The target is a glyoxalase from Bacteriovorax.

Target sequence: MDTEVNAIPKGLRTVTPYIIVSDPKKALDFYEKALGAKIISKVEIQQGQIAHAEFKVGDSIIMMAGDDPGMHLSPQTGEYRSVSFMVYVPDVDAAAEKAMAAGMKMVKEVRDQFYGDRTGTFEDPFGHIWTLGTHIEDLTPDEIKERAQRVYS

Starting nanobody, numbered sequentially along the chain: QVQLQESGGGLVQAGDSLRLSCTTSGSTFSDYAFGWFRQAPGEEREFGASIGRGGRTIYADSVKGRFTISRDNAKNTVYLQMNSLKAEDTAVYYCAATPAVPAPGFFVYDYWGQGTQVTVSS

All structures and outcomes here are model predictions, untested by experiment.

## Trial 1: D31E+V108Y

This trial lengthened an acidic side chain in the binder's CDR1 and put an aromatic ring into CDR3. The starting design had no reliable pose, so neither old residue had assignable contacts. Predicted affinity after D31E+V108Y stood about level with the start. The variant also lacked a reliable pose, and the start remained the current lead.

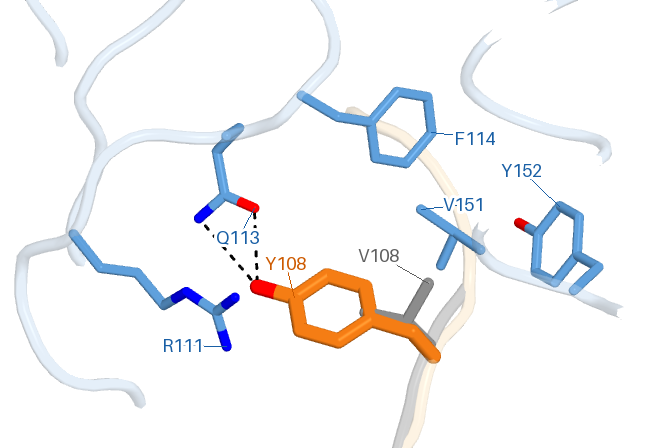
V108Y near target R111, Q113, F114, V151 and Y152, with the old side chain gray, the new one orange and target residues blue. Throughout, dashed lines are the polar contacts of just the one model drawn; the description keeps to bonds found in a majority of the models.

## Trial 2: P102A+A103E

These edits relaxed the CDR3 backbone and added a negative charge, at positions with no known partners. The modelled interaction kept roughly the strength of the current lead. No convincing arrangement emerged, and both edits were dropped.

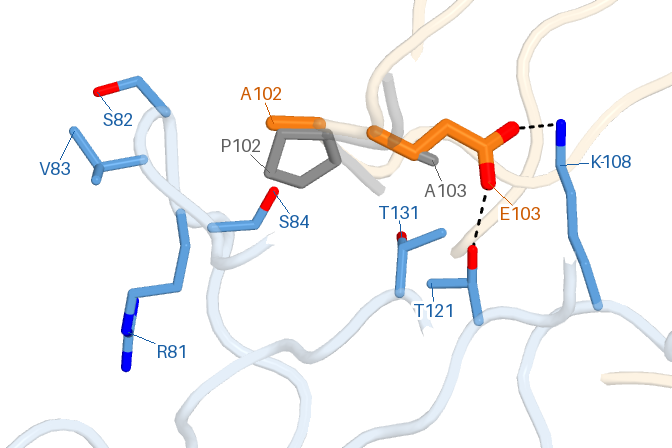
P102A+A103E near target R81 to S84, K108, T121 and T131.

## Trial 3: F106Y

F106Y added a hydroxyl to a CDR3 ring whose contacts were still undefined. The variant was predicted to bind far more tightly and became the current lead. A credible pose appeared, with Y106 against target F114, Y115 and I144. An aromatic ring suits that hydrophobic patch, and the hydroxyl may favor one orientation, although no hydrogen bond was identified to explain its advantage.

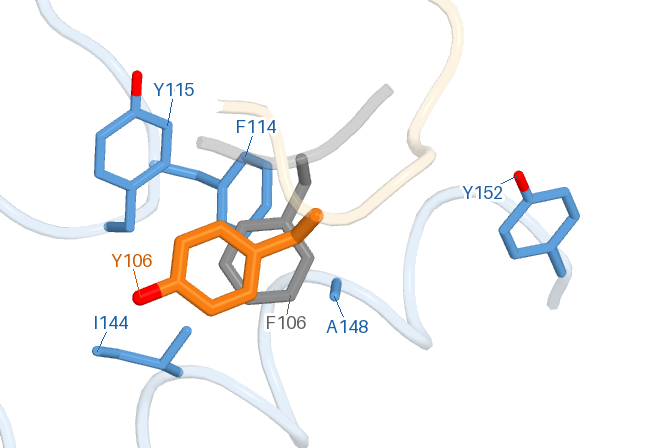
F106Y with target F114, Y115, I144, A148 and Y152.

## Trial 4: P99I+V101P

In CDR3, P99 had rested against target K108, and V101 against target V107 and I129. With P99I+V101P, the binder was expected to bind far worse. The pose became uncertain. Shifting a proline along the loop probably altered its shape, but the two edits could not be judged separately.

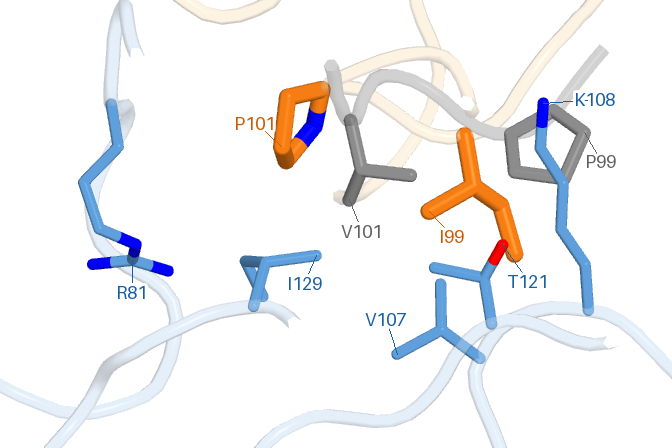
P99I+V101P near target R81, V107, K108, T121 and I129.

## Trial 5: P104L

P104 in CDR3 had touched target T131 and hydrogen-bonded through its backbone to target Y115. Computed affinity after P104L fell far below that of the current lead. No dependable pose remained. Leucine is hydrophobic too, so the likely problem was its bulk or the loss of the ring that restrained the backbone.

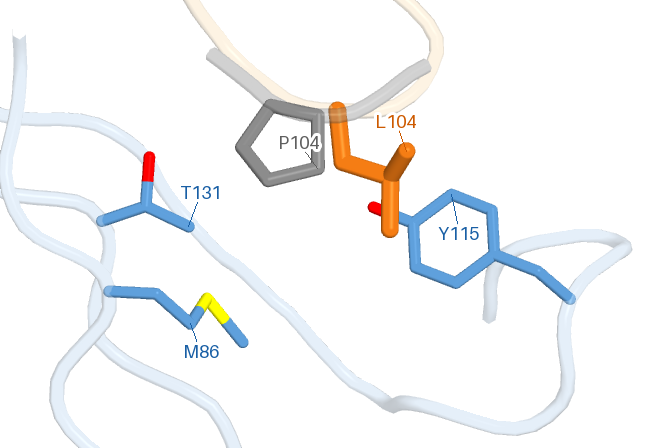
P104L with target M86, Y115 and T131.

## Trial 6: D110N

D110 in CDR3 had formed salt bridges with target K108 and R111, and its backbone hydrogen-bonded to that arginine. The modelled interaction of the D110N variant lost much of its strength. The binder could no longer be placed with confidence. Asparagine keeps nearly the same shape, which pointed to the negative charge as what these basic residues needed.

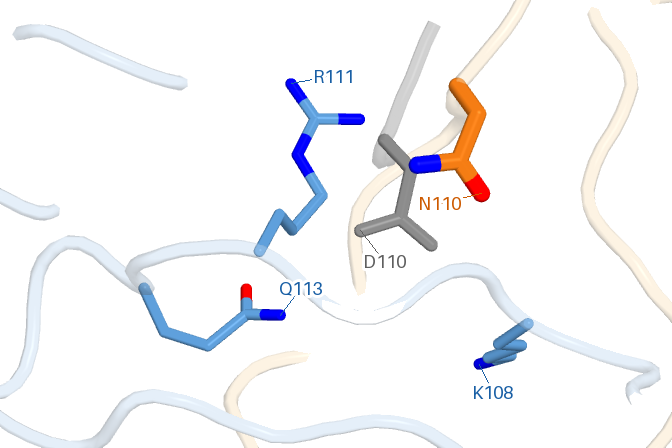
D110N with target K108, R111 and Q113.

## Trial 7: T28V+F107L

T28 in CDR1 had no persistent partner, while the backbone of F107 in CDR3 hydrogen-bonded to target Y152. The T28V+F107L variant was predicted to bind more tightly and became the current lead.

V28 stayed clear of the target, and L107 only grazed Y152. Elsewhere, binder P99 gained contact with target V107, and binder P104 with target M86. The smaller side chain at 107 may have let the loop settle closer, though neither edit was tried alone.

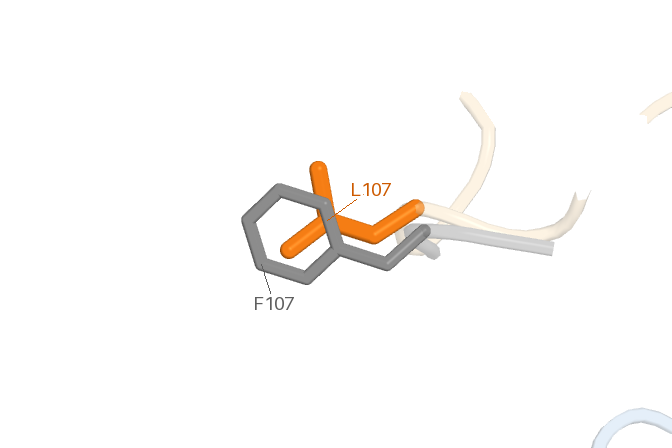
F107L, with no target residue near enough to draw.

## Trial 8: S27F

S27 in CDR1 had made no lasting contact with the target. With S27F, the binder was expected to bind about equally well. The phenylalanine found no partner either, presumably leaving its extra hydrophobic surface unused, and the edit was not kept.

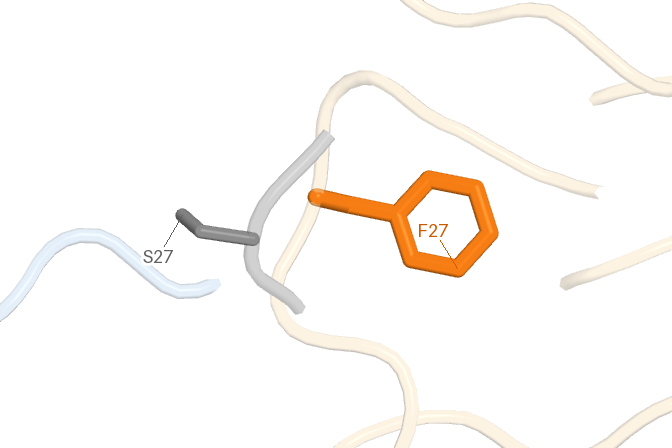
S27F, with no target residue within drawing range.

## Trial 9: Y109H

Y109 in CDR3 had only brushed target Y152. Predicted affinity after Y109H stood below that of the current lead. Histidine made similarly light contact, and binder L107 gained a backbone hydrogen bond to Y152. However, binder D110 lost its salt bridge to target R111, and binder Y111 lost its packing against target E109. The tyrosine probably helped position those neighbors.

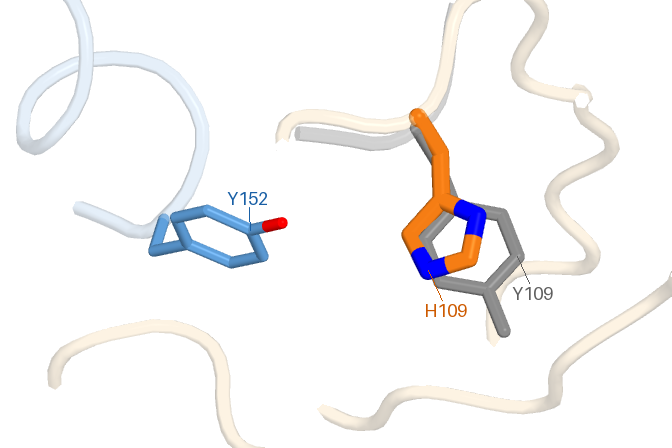
Y109H beside target Y152.

## Trial 10: A103V+V108L

Both edits enlarged CDR3 side chains. A103 had lightly touched target S84, T121 and T131, while V108 sat against target F114, A148 and V151. The computed interaction became far weaker than the current lead's. The pose was no longer well defined, suggesting crowding at one or both sites.

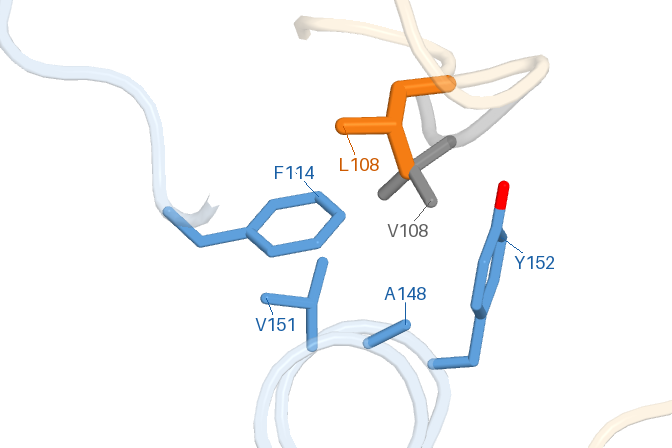
V108L with target F114, A148, V151 and Y152.

## Trial 11: Y111Q

Y111 in CDR3 had both lain against target E109 and hydrogen-bonded to it. The Y111Q variant was predicted to bind far less tightly. It had no trustworthy pose. Glutamine can donate hydrogen bonds, but probably could not reproduce the reach and flat surface of tyrosine.

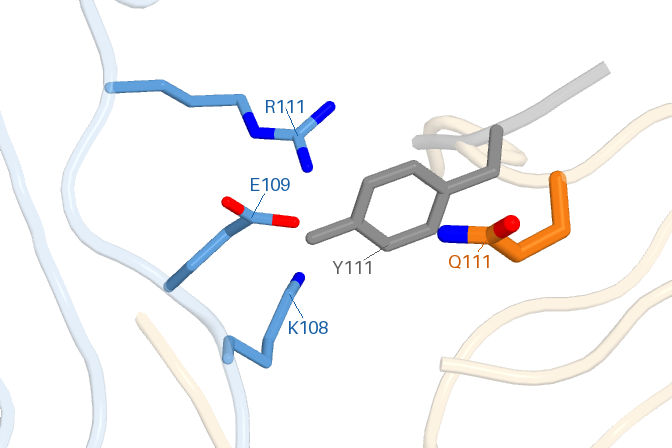
Y111Q with target K108, E109 and R111.

## Trial 12: G105S+D110L

G105 in CDR3 had skimmed target F114 and Y115, while binder D110 paired with target K108 and R111. With G105S+D110L, the binder was expected to bind far worse. Its placement became unreliable. Removing the charge could account for this, as with D110N, so the serine's own effect remained unknown.

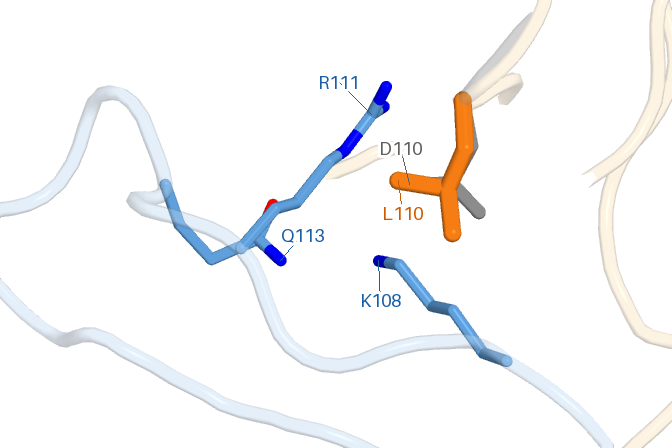
D110L laid onto the earlier design's pose, with target K108, R111 and Q113.

## Trial 13: V101G+Y111R

Binder V101 had contacted target V107 and I129, and binder Y111 had engaged target E109. Modelled affinity after V101G+Y111R dropped far below that of the current lead. No clear pose survived. Glycine removed a hydrophobic side chain, and arginine, although opposite in charge to E109, may have been repelled by nearby target K108 and R111. Either edit could have been responsible.

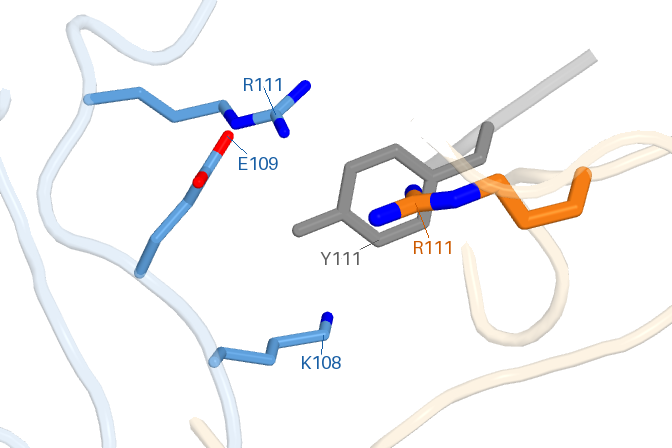
Y111R with target K108, E109 and R111.

## Trial 14: V101L+P102F

Next to V101 and its hydrophobic partners, binder P102 had lain along target R81 to S84, with a backbone hydrogen bond to S84. The predicted interaction of the V101L+P102F variant lost most of its footing, falling far short of the current lead's. The pose was again unresolved. Larger side chains, or the loss of proline's rigidity, may have spoiled a close fit.

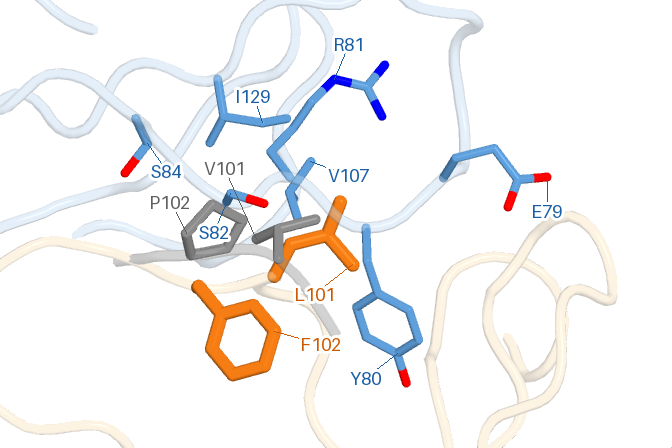
V101L+P102F with target E79 to S82, S84, V107 and I129.

## Trial 15: T98I

T98, near the base of CDR3, had no regular contact with the target. The T98I variant was predicted to bind more tightly and became the current lead. Isoleucine did not engage the target either, but binder Y109 gained a backbone hydrogen bond to target Y152, while binder P99 lost contact with target V107. The benefit was probably indirect, perhaps from better packing within the loop.

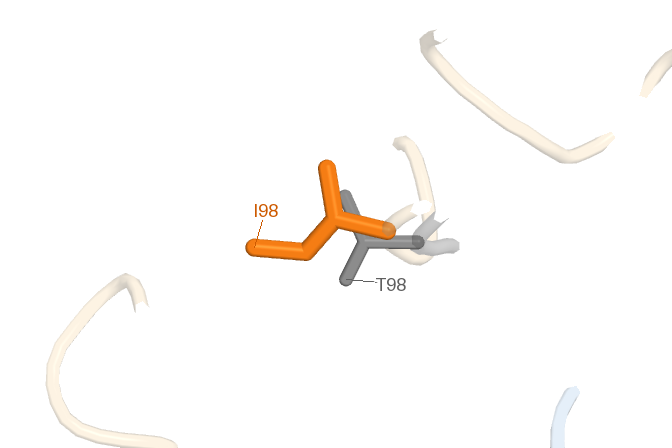
T98I, with no target residue close enough to show.

## Trial 16: G105L

Binder G105 had made only glancing contact with target F114 and Y115. With G105L, the binder was expected to bind worse. Leucine instead grazed target K108, and binder D110 lost both its salt bridge and its backbone hydrogen bond to target R111. The added bulk probably displaced the loop.

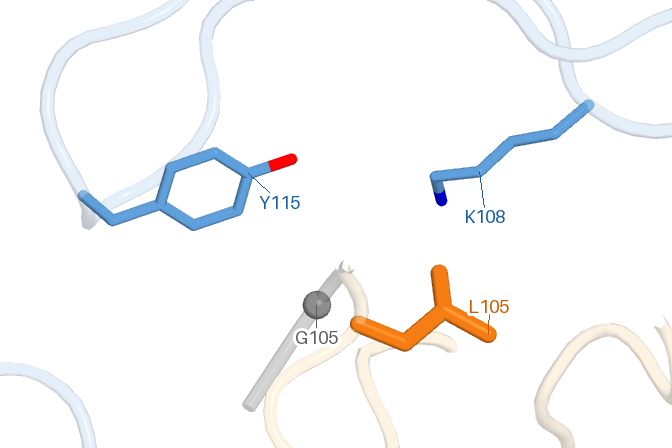
G105L with target K108 and Y115.

## What the target wants

The best design carried T28V+T98I+F106Y+F107L and was predicted to bind far better than the start, with a moderately confident interface.

Final sequence: QVQLQESGGGLVQAGDSLRLSCTTSGSVFSDYAFGWFRQAPGEEREFGASIGRGGRTIYADSVKGRFTISRDNAKNTVYLQMNSLKAEDTAVYYCAAIPAVPAPGYLVYDYWGQGTQVTVSS

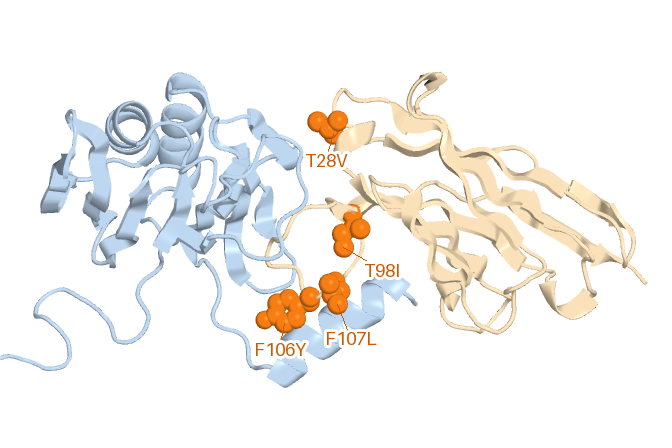
The final complex, with the target pale blue, the binder pale orange and side chains differing from the start as orange spheres.

CDR3 carried most of the modelled interface. Outside it, binder F37, R45 and W112 gathered around target Y152, binder D31 formed a salt bridge with target K105, and binder Y32 and R53 hydrogen-bonded to the backbones of target V107 and G78, respectively.

The predictions favor tyrosine at binder position 106 against target F114, Y115 and I144, aspartate at 110 for target K108 and R111, and tyrosine at 111 for target E109. They also favor binder P104 against target M86 and T131, with G105, Y109 and I98 apparently supporting the loop's shape. Less firmly, since they were changed only in pairs, they favor keeping binder P99, V101, P102, A103 and V108 for a close fit, and retaining V28 and L107 together.

The changes to avoid, on these predictions, are neutralizing binder D110, replacing the CDR3 tyrosines, disturbing the prolines and adding bulk where the loop already lies close to the target.